The target was ferrous iron transport protein A from Eubacteriales.

Target sequence: MEHKKSLAFLPVGEKAKVLSVENSGDMKRRLQDLGVIKGTDISCILDSISGDIKVYLIRGAYIAIRKSDAELIFLK

Starting nanobody, numbered sequentially along the chain: QVKLQESGGGLVQPGESLTLSCAVSVRIETIIRLGWYRQAPGKQREMVASIDVVGSTDYLDSVKGRFTVSRDNTKNTVKLQMNSLKPEDTAIYYCNAQERFVWGRNDYWGQGTQVTVSS

Here is the predicted structure of the unmutated complex.
Amino acid sequence: MEHKKSLAFLPVGEKAKVLSVENSGDMKRRLQDLGVIKGTDISCILDSISGDIKVYLIRGAYIAIRKSDAELIFLK
Amino acid sequence: QVKLQESGGGLVQPGESLTLSCAVSVRIETIIRLGWYRQAPGKQREMVASIDVVGSTDYLDSVKGRFTVSRDNTKNTVKLQMNSLKPEDTAIYYCNAQERFVWGRNDYWGQGTQVTVSS
Repeated sequence: MEHKKSLAFLPVGEKAKVLSVENSGDMKRRLQDLGVIKGTDISCILDSISGDIKVYLIRGAYIAIRKSDAELIFLK
Repeated sequence: QVKLQESGGGLVQPGESLTLSCAVSVRIETIIRLGWYRQAPGKQREMVASIDVVGSTDYLDSVKGRFTVSRDNTKNTVKLQMNSLKPEDTAIYYCNAQERFVWGRNDYWGQGTQVTVSS
């Protein structure tokens, strides 16, 4: 399968704009409440050692997101 | 569930130093903010020092220059170095951890450790 450009693969230290949020249900609502919507700038701040959680800077706040959830947030 | 255990409190004379340590039951590398609060008898709990996920620190004005907060992600500990202690620093000191995940936000508190600076 072809890899889509997702937030889960944004390298540490890089910034990108959100294209779409494909998460569903409560997760999509929670992301929207945090300002994760089309056009939002997100910077990747760090990876956990275990590789399952990444920390991002979103609208001035640090937010931890599971890699599995970040895989459904697509970037321009 | 995050559990926090403080240690290092005690009775000291003015001008002396203490190091408080907080053992955290989980890896702290992704915890957004860790810090120390204190509460003296009859007073509100107040932030003393905090350190965020990228190492940026914030201090109560009255302790600035005397106290230093640090985090050790390999040992899962947070420390507060307290120098030039004064009687007004007498309080119970609490470790605090702030999780900010997309699925939820949680604040966790330790049980506290007493610091007494004789007058």

All structures and effects on binding described here were computed predictions, not laboratory measurements.

The first mutant carried Asp52→Phe in the binder's CDR2, where the aspartate only grazed target Tyr62. It was predicted to bind far more loosely than the starting design, which remained the incumbent. No reliable binding pose emerged, but a bulky ring may not have fitted at this edge of the interface.

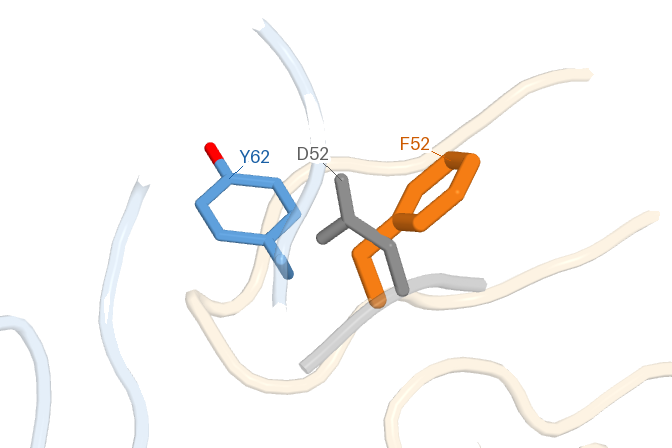
Asp52→Phe beside target Tyr62, with the old side chain in gray, the new one in orange and the target residue in blue. Throughout, dashed lines are the polar contacts of just the one model drawn; only those that persist from model to model count as bonds in the text.

Glu29→Ser replaced a CDR1 glutamate that lay against target Ser48 and Ile49 and hydrogen-bonded to the Ile49 backbone. Predicted binding after this mutation was greatly reduced, and glutamate was kept. The mutant could not be placed with confidence; serine was perhaps too short to hold the target loop.

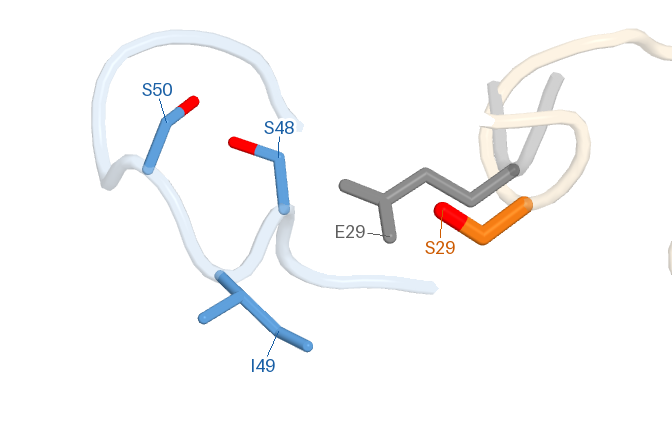
Glu29→Ser with target Ser48, Ile49 and Ser50.

Val102→Gln altered a CDR3 valine that touched target Met27, Leu31, Leu34 and Ile65 and shared a backbone hydrogen bond with Ala64. Once it was introduced, the modelled interaction persisted at about the same strength, and the incumbent stood. Glutamine kept the backbone bond, lost target Leu34 and hydrogen-bonded to Asp69, so a polar gain may have offset lost hydrophobic packing.

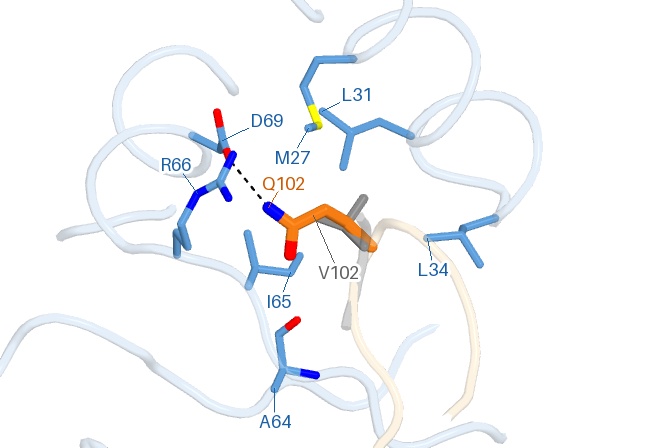
Val102→Gln with target Met27, Leu31, Leu34, Ala64, Ile65 and Asp69.

Ile32→Trp enlarged a CDR1 side chain resting on target Val55 and Tyr62. This binder was expected to be much weaker than the incumbent and was discarded. Its pose was uncertain, possibly because the indole could not fit against the target strands.

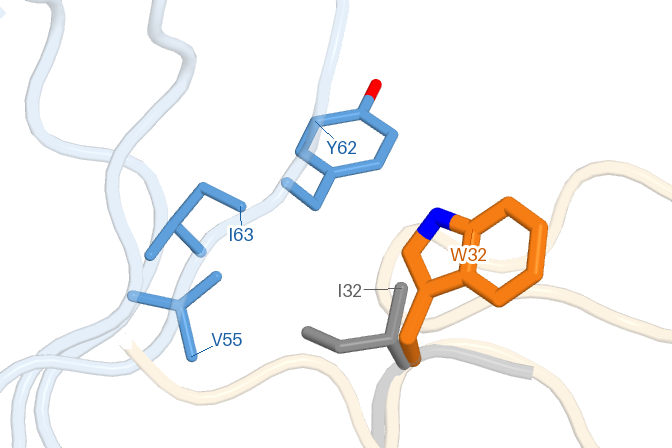
Ile32→Trp with target Val55, Tyr62 and Ile63.

Val53→Phe placed a ring in CDR2, where valine met target Leu46, Val55 and Tyr62. Computed binding after the mutation fell sharply, so valine stayed. No dependable complex was obtained, though the ring may have been too bulky for this hydrophobic patch.

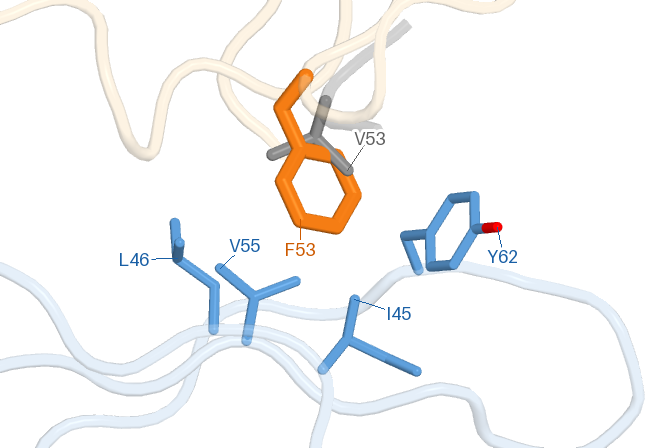
Val53→Phe with target Ile45, Leu46, Val55 and Tyr62.

Ile32→Leu exchanged the residue on target Val55 and Tyr62 for its isomer. With leucine in place, the predicted interaction weakened greatly, and isoleucine was retained. No trustworthy pose showed why, but the equal size of the two residues suggested that branching mattered here.

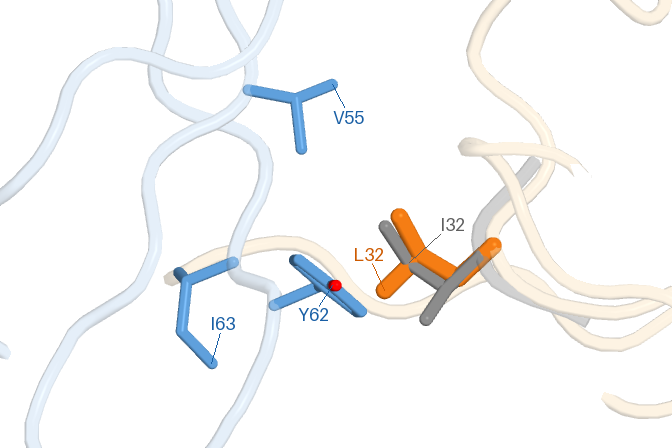
Ile32→Leu with target Val55, Tyr62 and Ile63.

Val102→Leu lengthened the side chain touching target Met27, Leu31, Leu34 and Ile65. The mutant's predicted binding was on par with the incumbent's, and it was not adopted. Leucine kept target Met27, Leu31 and the Ala64 backbone bond but traded Leu34 and Ile65 for Asp69. As with glutamine, the preserved backbone pairing may have mattered more than the side chain.

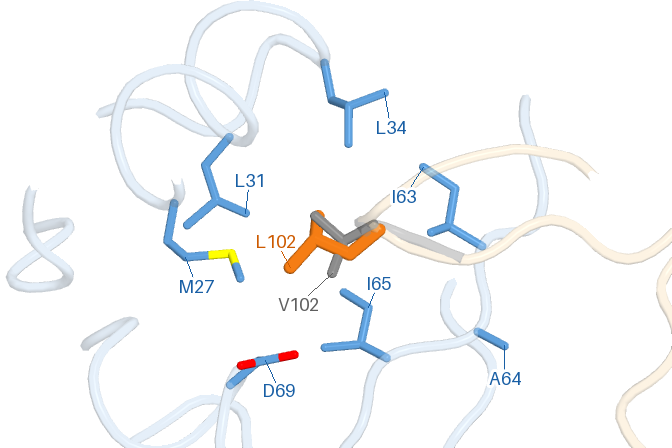
Val102→Leu with target Met27, Leu31, Leu34, Ala64, Ile65 and Asp69.

Glu29→Thr put a small, neutral residue in place of the glutamate bonded to the backbone of target Ile49. Modelled binding afterwards was much reduced, and the incumbent was unchanged. The pose was unresolved, but the parallel with serine suggested that a hydroxyl was a poor substitute for the carboxylate.

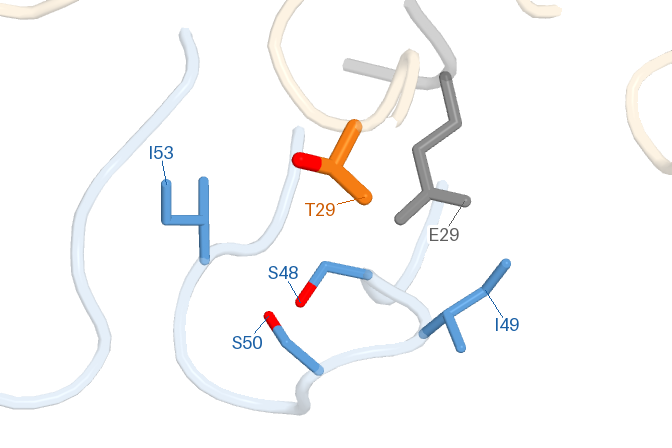
Glu29→Thr with target Ser48, Ile49, Ser50 and Ile53.

Glu29→Asp shortened the same side chain, beside target Ser48 and Ile49, by one methylene. Once it was introduced, the predicted interaction strengthened, and this mutant became the incumbent. Aspartate kept both the packing and the backbone hydrogen bond with target Ile49, although it left Ser48 and binder Thr30 lost target Ile53. A shorter acid may have secured the same bond with less loss of flexibility.

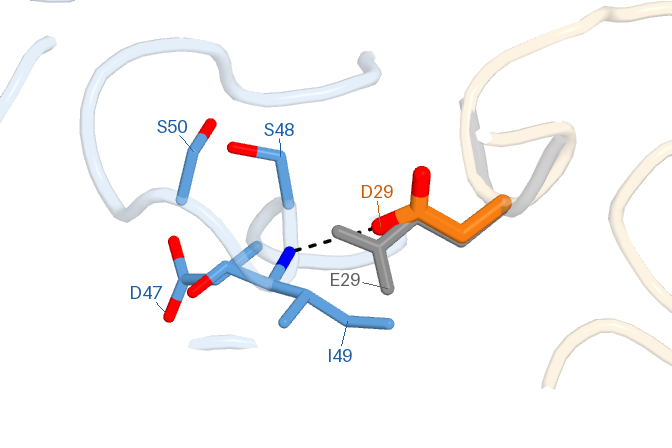
Glu29→Asp with target Asp47, Ser48, Ile49 and Ser50.

The next mutant combined Asp29→Phe, Thr30→Ser and Phe101→Tyr. On the target, the aspartate had bonded to Ile49, the threonine had touched Ser48 and Val55, and the phenylalanine had touched Ala64. The binder was predicted to be far looser than the incumbent and was dropped. Its Phe29 met target Ser48 without the Ile49 bond, Ser30 only brushed target Ala64, and Tyr101 stayed on Ala64. Other contacts also shifted, so the lost hydrogen bond was a plausible cause but not an isolated one.

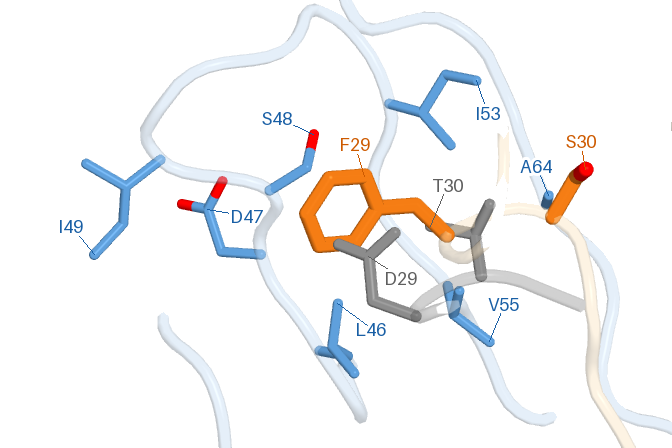
Asp29→Phe and Thr30→Ser with target Ser48, Ile49, Val55 and Ala64.

Val53→Met lengthened a residue that, in this incumbent, touched only target Tyr62. Predicted binding after the mutation dropped steeply, and valine was kept. Methionine additionally reached target Leu46 and Val55, but binder Ile32 lost Val55, suggesting that the longer chain crowded its neighbour.

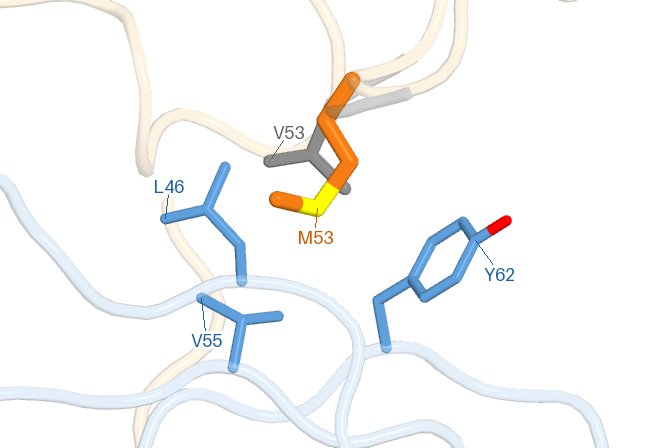
Val53→Met with target Leu46, Val55 and Tyr62.

Arg27→Asn, Thr30→Val and Arg100→Asn were made together. Binder Arg27 had rested on target Ile49, Thr30 had touched target Ser48 and Val55, and Arg100 had paired its backbone with target Ala64. With all three introduced, the computed interaction strengthened, giving a new incumbent. Asn27 made only marginal contact with target Ile49, Val30 added target Ile53, and Asn100 kept the pairing while gaining a hydrogen bond to the backbone of target Tyr62. Nonpolar packing and the added bond could both have helped, but no mutation was tested alone.

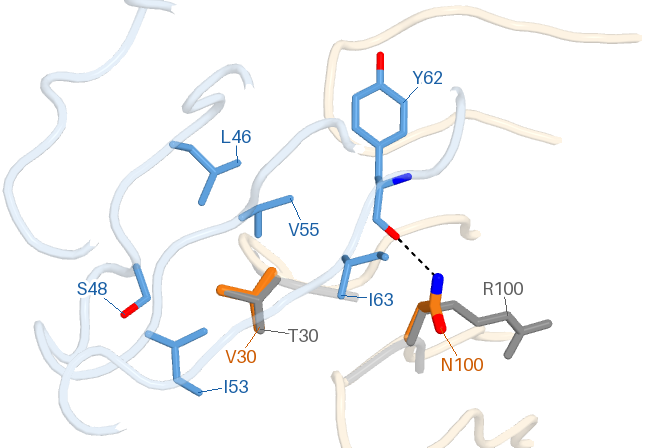
Thr30→Val and Arg100→Asn with target Ser48, Ile53, Val55 and Tyr62.

Another mutant carried Asn27→Leu, Asp29→Leu and Trp103→Gln. The asparagine had skimmed target Ile49, the aspartate had held Ser48 and Ile49, and the tryptophan had lain on Met27 and Arg30, with its backbone bonded to Arg30. This binder was expected to be much looser than the incumbent and was set aside. Neither leucine kept a stable target contact, while Gln103 touched target Met27 and hydrogen-bonded to Asp69. Release of the target loop was a likely contributor, although the mutations could not be separated.

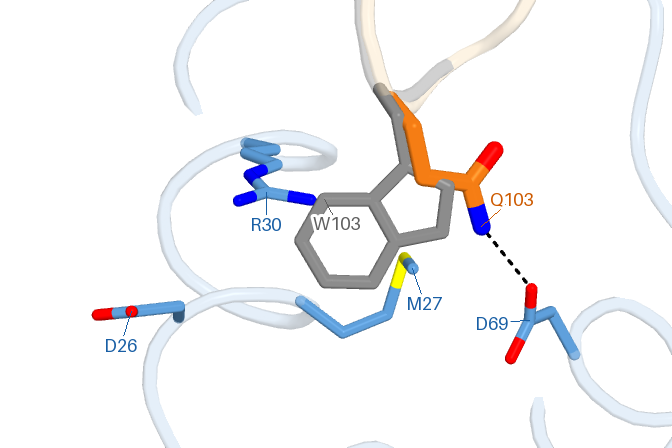
Trp103→Gln with target Asp26, Met27, Arg30 and Asp69.

Val53→Leu modestly enlarged the residue then touching target Leu46 and Tyr62. Modelled binding after the mutation was essentially unchanged, so valine remained. Leucine contacted target Val55 and Tyr62, and binder Asp29 picked up target Leu46. A compact, branched side chain apparently still fitted.

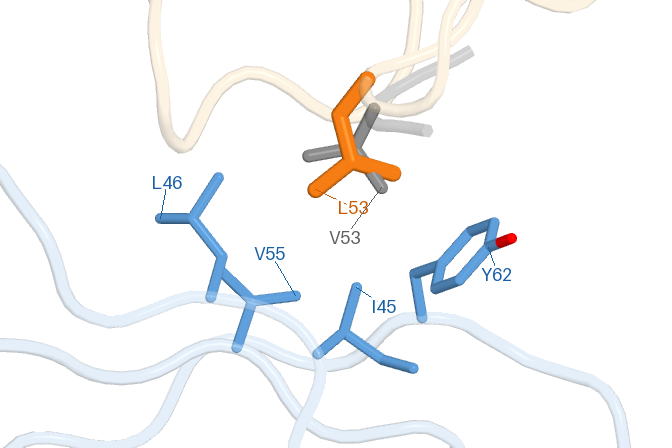
Val53→Leu with target Ile45, Leu46, Val55 and Tyr62.

Asp29→Ser removed the acid that sat against target Ser48 and Ile49 and bonded to the Ile49 backbone. Once serine was introduced, the predicted interaction weakened, and aspartate was retained. Serine lacked the bond and only grazed target Leu46, Ser48 and Ile49, again pointing to the carboxylate as the anchor on this loop.

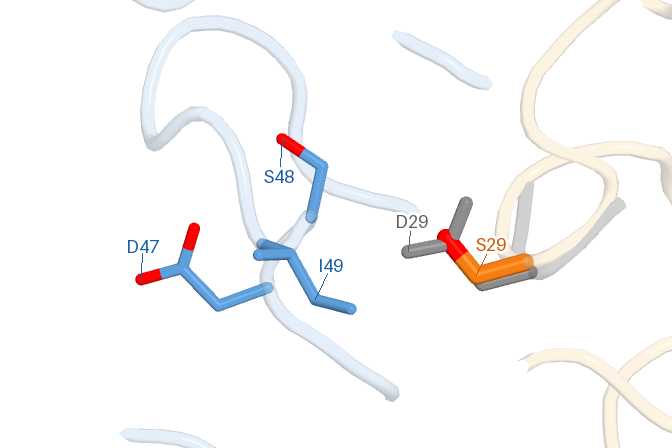
Asp29→Ser with target Asp47, Ser48 and Ile49.

Trp103→Met replaced the CDR3 indole lying on target Met27 and Arg30. The binder was predicted to be tighter than the incumbent and succeeded it. Methionine kept both neighbours and added target Asp26, though its backbone lacked the bond to Arg30. Binder Val102 gained contact with target Arg30, and binder Asp29 with target Leu46. A slimmer, flexible side chain may have let CDR3 settle against the helix.

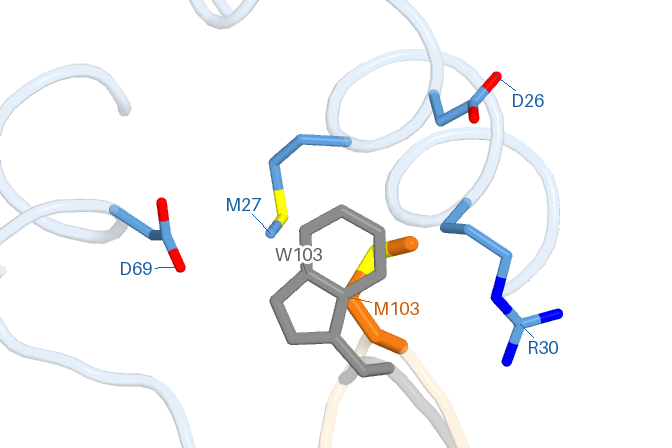
Trp103→Met with target Asp26, Met27, Arg30 and Asp69.

Val53→Trp put an indole where valine touched target Val55 and Tyr62. Computed binding after this mutation was greatly reduced, and the incumbent stood. Tryptophan met target Ile45, Leu46 and Tyr62, but binder Ile32 and Val54 both lost Tyr62, and binder Asp29 lost Leu46. The large ring probably displaced neighbouring residues from the target.

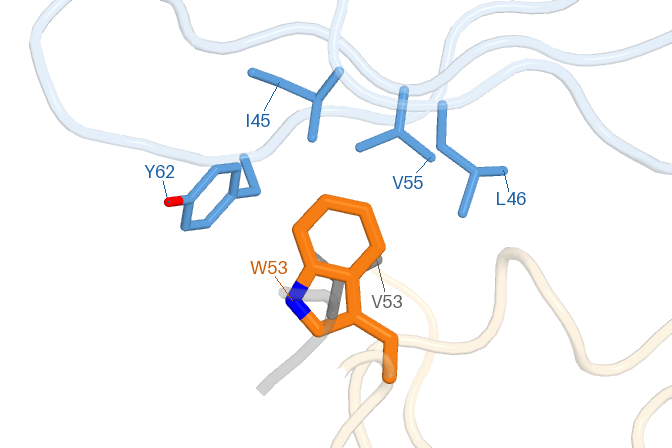
Val53→Trp with target Ile45, Leu46, Val55 and Tyr62.

The best design carried Arg27→Asn, Glu29→Asp, Thr30→Val, Arg100→Asn and Trp103→Met. It was predicted to bind far better than the starting nanobody, with a confidently modelled interface.

Final sequence: QVKLQESGGGLVQPGESLTLSCAVSVNIDVIIRLGWYRQAPGKQREMVASIDVVGSTDYLDSVKGRFTVSRDNTKNTVKLQMNSLKPEDTAIYYCNAQENFVMGRNDYWGQGTQVTVSS

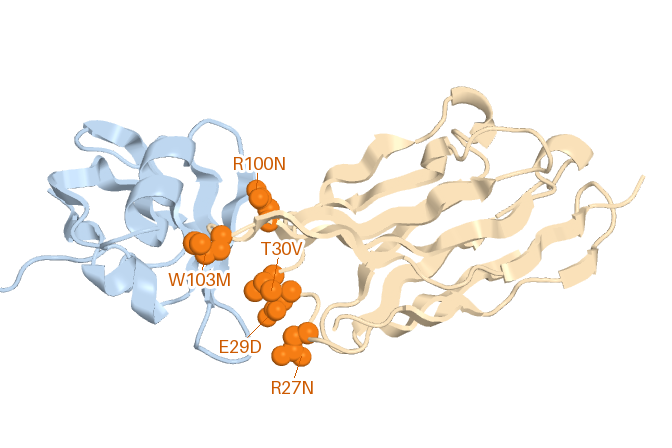
The final complex, with the target in pale blue, the binder in pale orange and side chains that differ from the start as orange spheres.

Overall, the predictions favored a binder that held the target's Ser48–Ile49 loop, covered its strands with compact nonpolar residues and laid CDR3 between strand and helix. Binder position 29 called for an acid, preferably aspartate, bonded to the backbone of target Ile49. Binder Val30, Ile32, Val53 and Val54 covered target Ile53, Val55 and Tyr62, with isoleucine preferred at 32 and valine or leucine accepted at 53.

In CDR3, the backbones of positions 100 and 102 paired with target Ala64, on either side of Phe101. Asn100 added a bond to target Tyr62 but, like Val30, was favored only as part of a combination. Position 102 accepted valine, leucine or glutamine, and methionine was preferred to tryptophan at 103. The predictions disfavored serine or threonine at 29, leucine or tryptophan at 32, phenylalanine at 52, and methionine, phenylalanine or tryptophan at 53, even where the larger side chain reached more of the target.